Engineer: The target is a putative transcriptional regulator from Alphaproteobacteria.

Target sequence: MSEENVAQKQRGHSVVYSFFNKWEAPLRSGKVHVFFRKRFPSKSPVRVYFYIGAPVMAVVGSAKISKIERVSADQALSLAPRGCISEDELAKYLADRDSVGAIHMEDFIFFDKPVQADEISSRMVFSPPQNFQNISAEDEEMLMEMGR

Starting binder: SLEEKYKKEIMEKFQNNPEALEFLKEVLKKNKVSLEKLSFEILSQIFQKFKAYKKYGGSASDFDLEDMIGNF

Computed backbone of the complex, before any changes:
């Protein structure tokens, strides 16, 4: 392994986001090109890993983050079809806010074996994130190996 | 319904763990919300956060229910 490969392992960071169980099927379809969150990382991560909540309780896959942008409520509603979310559902989420984070995704990859939360926490510092959890390149590599 | 089934299952986990049940009560108090208003998904996340805090540290005061309501 070259020194250049070691340096590349220290590039960009990735993030884990939690999704309610109903989102697993839409995410696996590859059609969720954007999702919305009130809180997002200040330093833009390069990949997002999908933790699917109960009853699945596992990281099931990931996507490349193409950009994260703060958008107005009106802009978010116009993006709703790209996120497989109805305007009504998104409007309820936005109720009292004039802007929200839009996380754009591409290049979806799903694990052959979803990695259970308890298995992840046995090997690295991890809990299902309330908002998001940044993961290091080393922890990301371990997660990828566990899902192989 | 599946909602009722999963709520029963997660509530059994809380009932069988006095510390977890106390954590849940503190989360409800801090966020001024009643138990019956929480979905099984939210209850499961509260239980998972309790487990994380037992392992890594933290308290019920660090849990923000509003962040969870908007997870899609």
């Amino acid at each position: 392994m070259s020194e250049e490969n070691v340096a590349q392992k220290q590039r960009g960071h990735s993030v884990v986001y939690s999704f309610f169980n109903k989102w697993e099927a839409p995410l696996r379809s590859g059609k969720v090109h954007v999702f919305f969150r009130k809180r997002f990382p200040s330093k833009s991560p390069v990949r997002v890993y999908f933790y699917i909540g109960a009853p699945v309780m596992a990281v099931v896959g990931s996507a490349k983050i193409s950009k994260i942008e703060r958008v107005s409520a009106d802009q978010a509603l116009s993006l709703a079809p790209r996120g497989c979310i109805s305007e009504d559902e998104l409007a309820k989420y936005l109720a009292d806010r004039d802007s929200v984070g839009a996380i754009h995704m591409e290049d979806f990859i799903f694990f052959d074996k979803p990695v259970q939360a308890d298995e992840i926490s046995s090997r690295m510092v991890f809990s299902p994130p309330q908002n998001f959890q940044n993961i290091s390149a080393e922890d990301e590599e371990m997660l990828m190996e566990m899902g192989r | 319904s599946l909602e009722e089934k999963y709520k029963k299952e997660i509530m059994e986990k809380f009932q069988n763990n006095p510390e977890a049940l106390e954590f849940l009560k503190e989360v409800l108090k801090k966020n001024k919300v009643s138990l019956e208003k929480l979905s099984f998904e939210i209850l499961s996340q509260i239980f998972q956060k309790f487990k994380a805090y037992k392992k890594y540290g933290g308290s019920a005061s660090d849990f923000d229910l509003e962040d969870m309501i908007g997870n899609f």

Analyst: Every structure and binding effect here is a model prediction, not an experimental finding.

Engineer: Is the Y6F/F40Y mutant a better binder than the starting sequence? Y6, in the binder's first helix, rests on target P55, and F40, in its third, on target A54 and P55.

Analyst: No, it is predicted to be poorer, with no reliable docking pose. One ring loses a hydroxyl and the other gains one, but either could be responsible. The start remains the parent sequence.

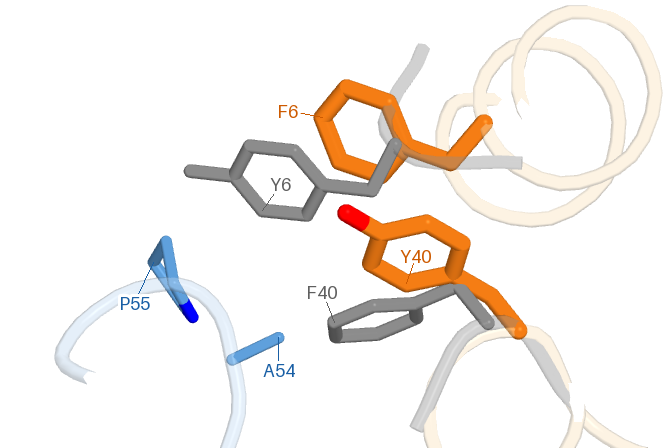
Y6F/F40Y near target A54 and P55, with old side chains gray, new ones orange and target residues blue. Throughout, dashed lines are the polar contacts of just the one model drawn; only those that persist from model to model count as bonds in the text.

Engineer: Would you expect S44D/I46V to help engagement? Both are in the third helix, where S44 grazes target A54 and M57 and I46 makes no lasting contact.

Analyst: Yes, it should help, and this becomes the parent sequence. D44 settles against target A54 and V46 stays out of contact, while binder Q48 leaves target M57. A snugger fit at 44 may explain the gain, though neither mutation is tested alone.

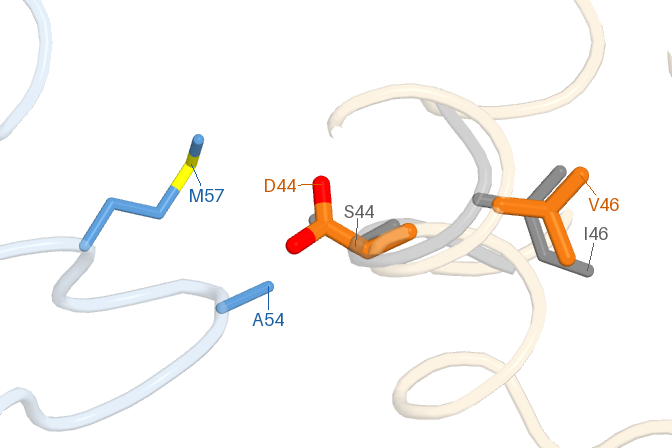
S44D/I46V with target A54 and M57.

Engineer: Does D44E/Y56R cost us binding? D44 sits on target A54. Farther along the helix, Y56 packs against target V125 and hydrogen-bonds to the backbone of target F126.

Analyst: Yes, a large predicted loss. E44 reaches target M57 as well as A54, but R56 only brushes V125 and F126. A flexible, charged arginine probably cannot replace a ring that both covers a hydrophobic side chain and positions a hydroxyl against the backbone.

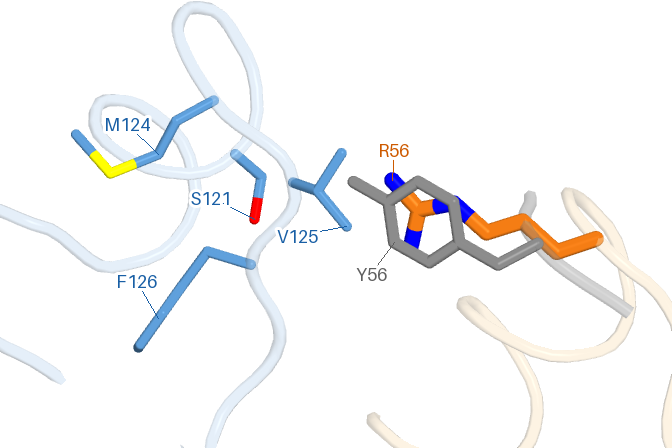
Y56R with target S121, M124, V125 and F126.

Engineer: Is Y6R/Q48V/K51L worth it? Y6 lies on target P55, while in the third helix Q48 lies on target P128 and K51 forms a salt bridge with target D118.

Analyst: Probably not. Predicted binding falls sharply, and no dependable pose emerges. Leucine cannot pair with an aspartate, arginine lacks a ring to set against proline, and valine is a weaker helix former than glutamine. Any of these might contribute.

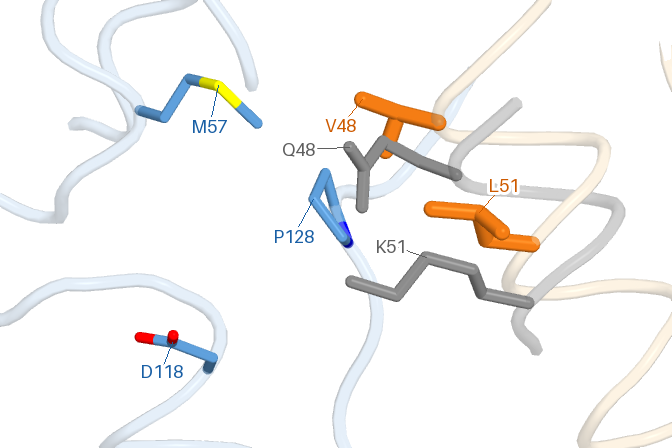
Q48V/K51L with target M57, D118 and P128.

Engineer: How does Q45T/D64Y/M68I change predicted affinity? Q45, in the third helix, skims target S18 and F20. In the binder's tail loop, D64's backbone hydrogen-bonds to target Q130, and M68 packs against that same residue.

Analyst: Predicted affinity falls. Y64 keeps the backbone bond and leans on target R39, but T45 only grazes target F20, and I68 only grazes F20 and Q130. The shorter, branched isoleucine may cover Q130 less well than methionine.

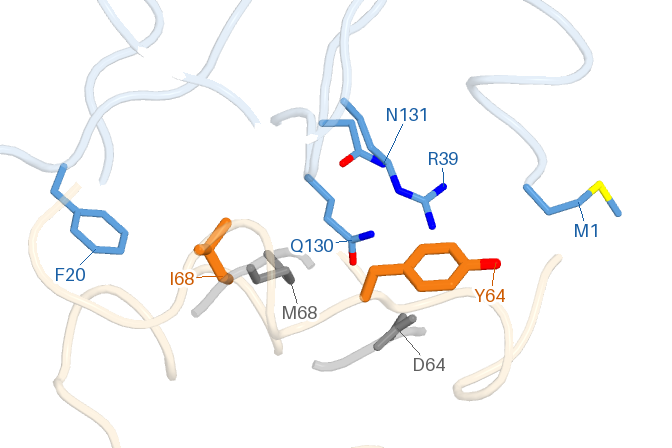
D64Y/M68I with target F20, R39, Q130 and N131.

Engineer: Does E41F/K51H/K55R make a better binder than the parent sequence? Along the third helix, E41 lies against target F20, K51 pairs with target D118, and K55 hydrogen-bonds to the backbone of target S121.

Analyst: No, it is predicted to be much poorer, and its placement is uncertain. Histidine is shorter than lysine and mostly neutral, so it likely gives up the salt bridge, though the bulkier groups at 41 and 55 could also interfere.

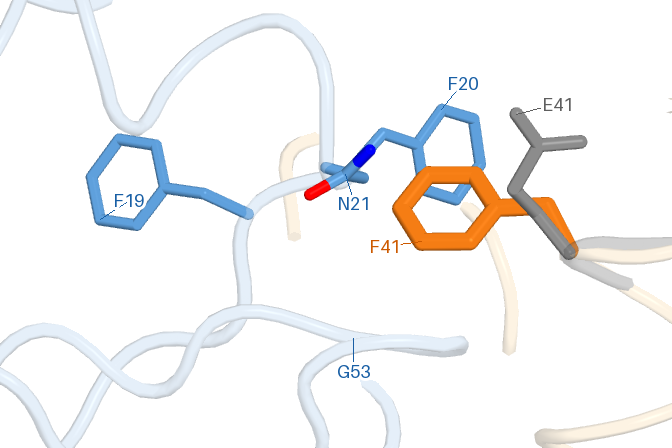
E41F overlaid on the parent pose, with target F19, F20, N21 and G53.

Engineer: Should F40H/D64V/M68Q help engagement? F40 rests on target A54, while D64's backbone and M68's side chain hold target Q130.

Analyst: No, it should hinder it severely. H40 stays on A54 and adds a hydrogen bond to its backbone, but V64 hardly meets Q130 and Q68 only brushes target F20. Binder F72 also leaves target Y93. A loosened tail plausibly outweighs the new bond.

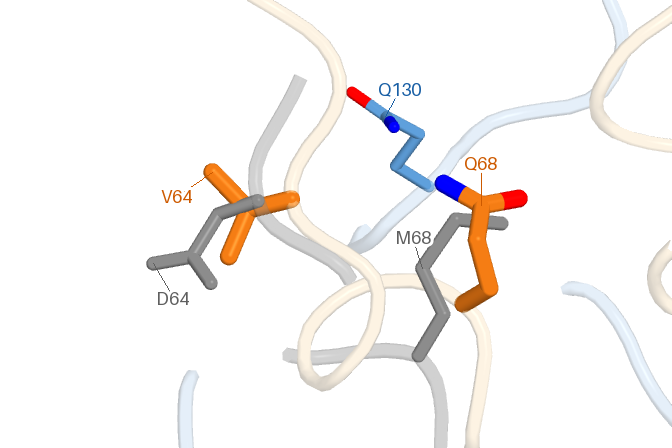
D64V/M68Q with target Q130.

Engineer: Is there a binding cost to M68Y/F72I? M68 lies on target Q130, and F72, the tail's tip, nestles among target W23, I85, E89 and Y93.

Analyst: No, predicted binding holds, and the parent sequence stays. Y68 packs against Q130 and hydrogen-bonds to its backbone. I72 keeps target I85, E89 and Y93, trades W23 for F36, and bonds through its backbone to target R37. This largely hydrophobic patch apparently accepts an aliphatic side chain too.

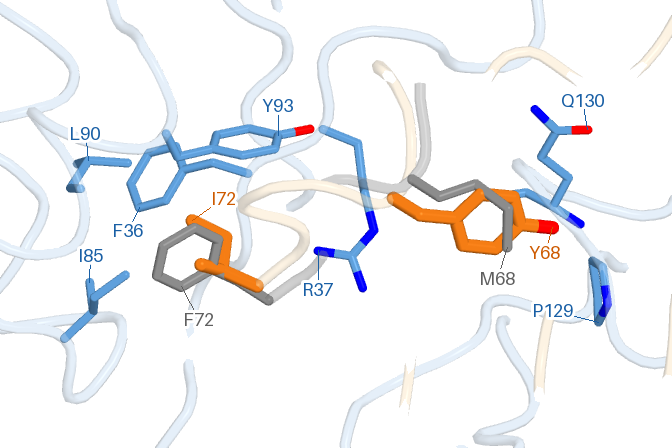
M68Y/F72I with target F36, R37, I85, Y93 and Q130.

Engineer: What about K7R/F40Y/Q45F, is that worthwhile? K7, in the first helix, has no stable target contact, F40 sits on target A54, and Q45 skims target S18 and F20.

Analyst: Probably, yes. A gain is predicted, making this the parent sequence. R7 stays clear, Y40 keeps A54, and F45 packs against target P128. Binder D44 also reaches target M57, and binder K49 hydrogen-bonds to target S127 and the P128 backbone. Aromatic rings pack well against proline, so F45 is a plausible but unisolated cause. F40Y also appeared in the poorer Y6F/F40Y mutant, so its company evidently matters.

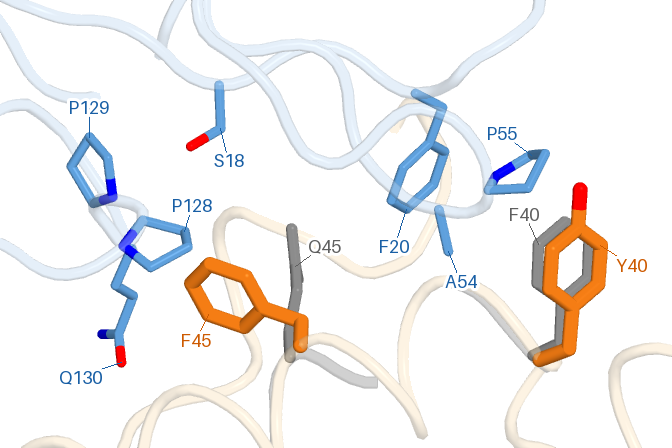
F40Y/Q45F with target S18, F20, A54, P55 and P128.

Engineer: Describe predicted affinity after D64R/F72L. D64's backbone bonds to target Q130, and F72 now lies against target S18, F20 and R37.

Analyst: Predicted affinity holds steady, so we keep the parent sequence. R64 preserves the backbone bond, which may be why reversing the charge is tolerated. L72 only brushes target F19, W23 and R37, and the contacts don't explain why that looser fit brings no net cost.

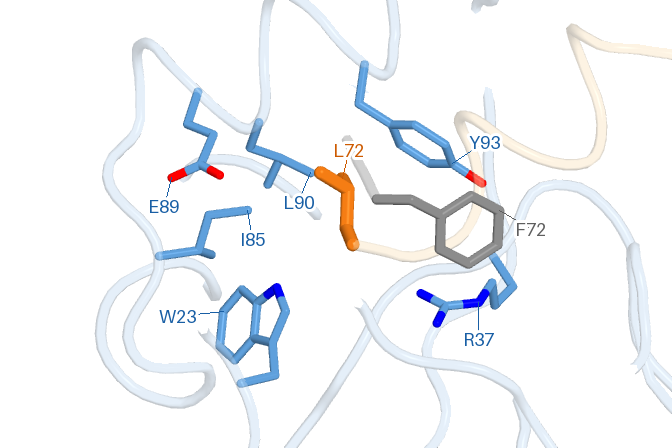
F72L with target W23, R37, I85 and Y93, the parent binder overlaid on the mutant's pose.

Engineer: Is the E41M/F72H version better than the parent sequence? E41 touches target F20, and F72 touches target S18, F20 and R37.

Analyst: No, the prediction is for a poorer binder. M41 stays on F20. H72 moves among target F19, W23, F35, F36 and I85, with hydrogen bonds to target R37 and G83. A polar ring may be costly to bury in such hydrophobic surroundings, although E41M could share the blame.

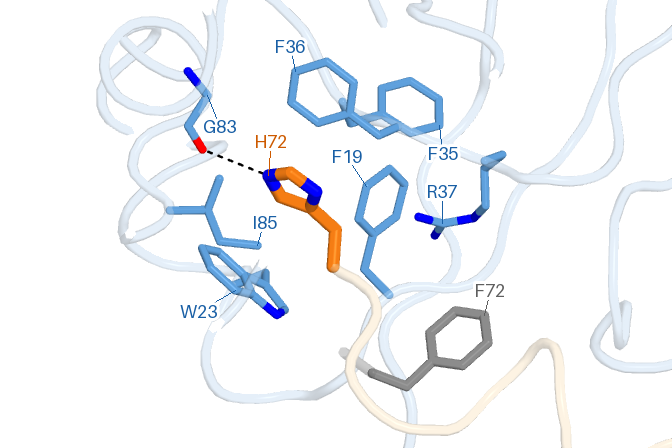
F72H with target F19, W23, F35, F36, R37, G83 and I85, the parent binder overlaid on the mutant's pose.

Engineer: Would F45D/E66D help it engage? F45 packs against target P128, and E66, in the tail, forms a salt bridge with target R97.

Analyst: No, engagement should suffer badly. D45 only grazes target F20, and D66 gives up the bridge, just brushing target K38. Binder I42, D44 and K49 also lose contacts, though binder I69 gains some. A small, charged side chain probably suits the nonpolar surface around target F20 and P128 poorly.

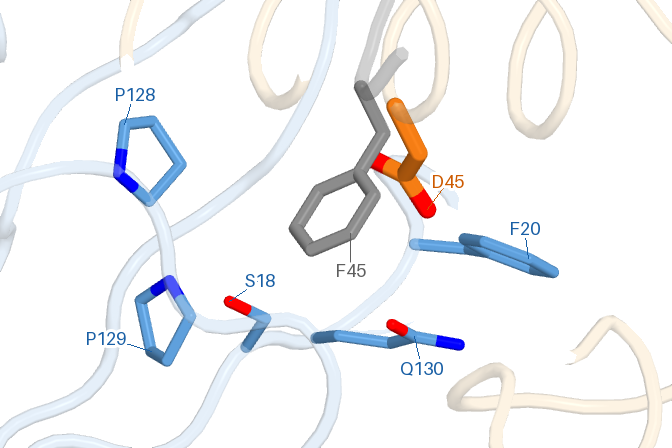
F45D with target S18, F20, P128, P129 and Q130.

Engineer: Do we lose anything with Q48R/A52Q/F63E? In the third helix, Q48 rests on target P128 and A52 grazes target S127. In the tail, F63 lightly touches target Q130.

Analyst: Yes, much of the predicted binding, and the model finds no convincing pose. Larger side chains at 48 and 52 might crowd the target loop around S127 and P128, but without a pose that is conjecture.

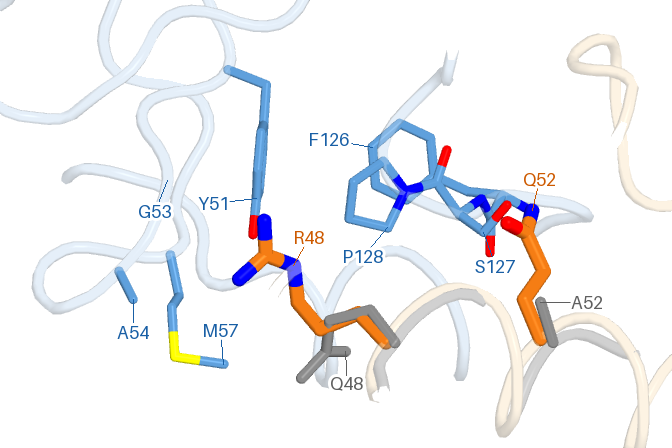
Q48R/A52Q overlaid on the parent pose, with target M57, F126, S127 and P128.

Engineer: Is K49A/I69L worth making? K49, in the third helix, hydrogen-bonds to target S127 and the backbone of target P128. I69, in the tail, has no consistent contact.

Analyst: Probably, yes. Binding is predicted to rise, so this is the new parent sequence. A49 loses the target contacts, L69 grazes target Y93, and binder F72 gains a backbone-to-backbone hydrogen bond with target F20. Perhaps the lysine's bonds barely repaid the cost of immobilizing it, or the tail sits better. The two mutations can't be separated.

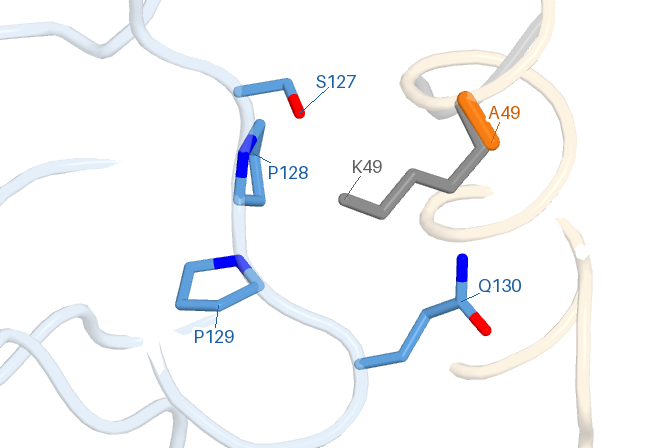
K49A with target S127, P128, P129 and Q130.

Engineer: What happens to predicted affinity with E41W/D67Y/N71Q? E41 lies on target F20. In the tail, D67 forms a salt bridge with target R39, and N71 packs against target I85 and Y93.

Analyst: Predicted affinity drops steeply. W41 stays on F20, and Q71 touches target F20 and Y93. Y67 lies along target K38 and R39, hydrogen-bonding to the latter, but neither it nor binder D64 now forms a salt bridge there. Binder F45 also leaves F20, and binder Y56 loses its bond to target F126. Lost charge pairing and crowding at F20 are both plausible causes.

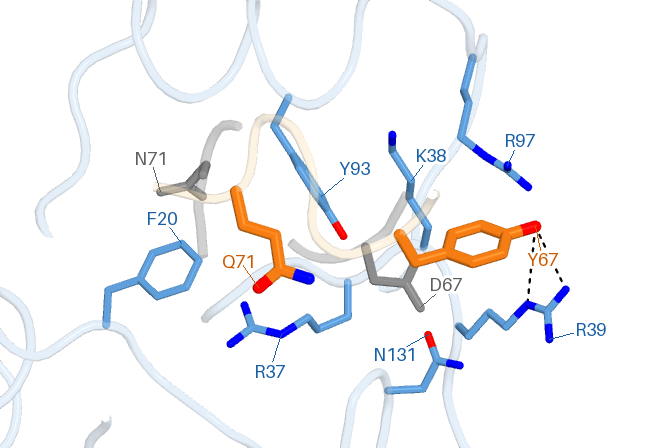
D67Y/N71Q with target F20, K38, R39 and Y93.

Engineer: Does F63D/D64W bind better than the parent sequence? F63 packs against target Q130, while D64 pairs with target R39 and bonds to Q130 through its backbone.

Analyst: No, it is predicted to bind less well. D63 takes over the salt bridge, and W64 lies on Q130 without the backbone bond. Binder F72 also loses its backbone bond with target F20. Moving the charge seemingly cannot make up for a disturbed tail.

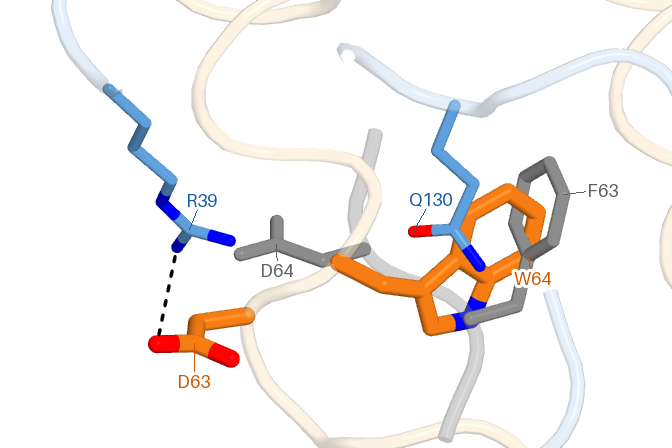
F63D/D64W with target R39 and Q130.

Engineer: Do you expect Y40S/D44S/Q48E to aid engagement? Y40 sits on target A54, D44 on target A54 and M57, and Q48 on target P128.

Analyst: No, it should hinder it greatly. S40 loses contact and S44 barely reaches A54. E48 packs against M57 and P128 but brings a negative charge near target D118. Thinner packing and charge repulsion likely add up.

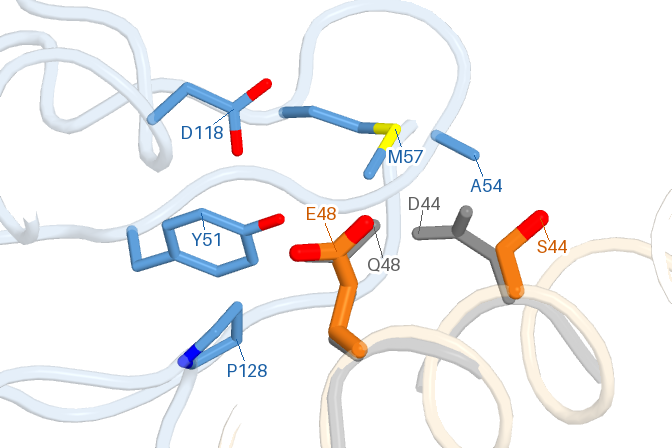
D44S/Q48E with target A54, M57, D118 and P128.

Engineer: Does E41Y/D44W carry a cost? E41 touches target F20, and D44 touches target A54 and M57.

Analyst: Yes, a heavy predicted loss, with no trustworthy pose. Two big rings a turn apart may keep the helix from seating. Every mutant with an aromatic at 41 has fared much worse, though always alongside other mutations.

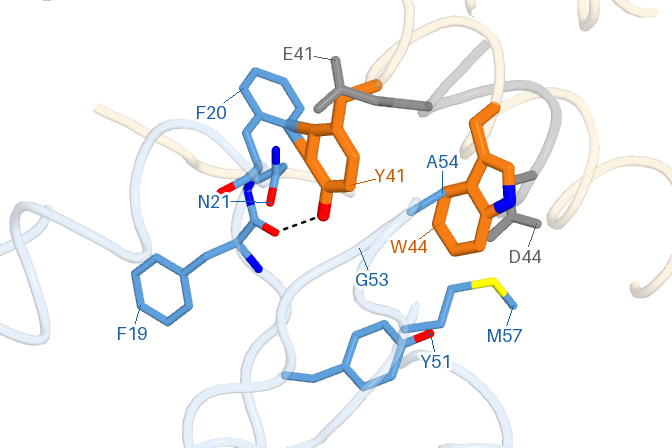
E41Y/D44W overlaid on the parent pose, with target F20, N21, A54 and M57.

Engineer: Is K55T/F72Y worth it? K55 hydrogen-bonds to the backbone of target S121. F72 packs against target S18, F20 and R37 and shares a backbone bond with F20.

Analyst: Probably not, as binding is predicted to fall. T55 loses contact, likely being too short. Y72 shifts among target W23, F35, F36, I85 and Y93, bonding to the F36 backbone. As with histidine, burying a polar group here may carry a cost, but either mutation could be responsible.

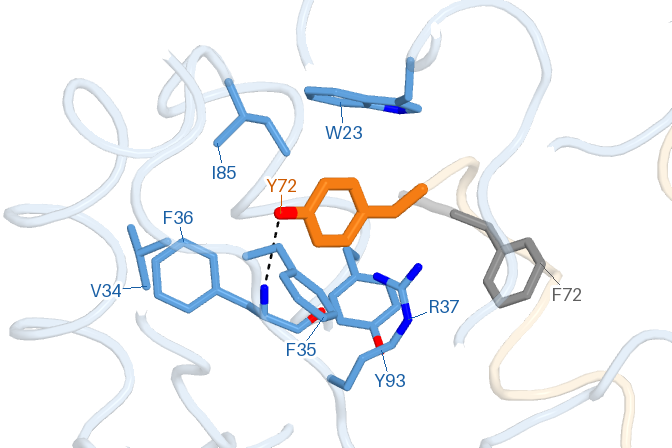
F72Y with target W23, F35, F36, I85 and Y93.

Engineer: Which design comes out best, and what does this target want?

Analyst: The best carries K7R/F40Y/S44D/Q45F/I46V/K49A/I69L. It is predicted to bind far better than the start, with a confidently modelled interface.

Its sequence: SLEEKYRKEIMEKFQNNPEALEFLKEVLKKNKVSLEKLSYEILDFVFQAFKAYKKYGGSASDFDLEDMLGNF

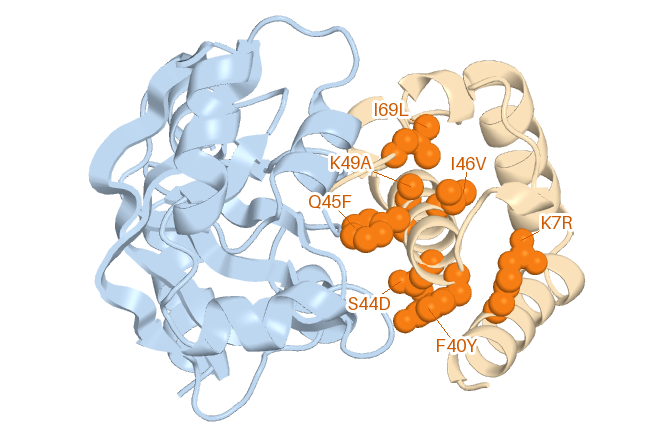
The whole final complex, with the target pale blue, the binder pale orange and side chains that differ from the start as orange spheres.

Analyst: Since mutations came in groups, preferences at single positions are inferences. The predictions favor a third helix bearing aromatic rings: Y40 on target A54, F45 among target S18, F20, Y51 and P128, and Y56 on target V125, its hydroxyl bonding to nearby backbone. Between them they favor a compact D44 against target A54 and M57, a neutral Q48 on target P128, and lysines at 51 and 55 reaching target D118 and the S121 backbone. Binder E41 and I42 cover target F20, and binder Y6 covers target P55. Position 49 needs no hydrogen-bonding side chain.

In the tail, they favor an acidic D67 against target R39, a backbone bond from 64 to target Q130, and F63 plus methionine or tyrosine at 68 packed on Q130. Binder N71 rests on target I85 and Y93, and position 72 does best with phenylalanine, leucine or isoleucine.

The predictions argue against aromatics at 41, tryptophan at 44, charge at 45, 48 or 56, polar rings at 72, and giving up the salt bridge to target D118.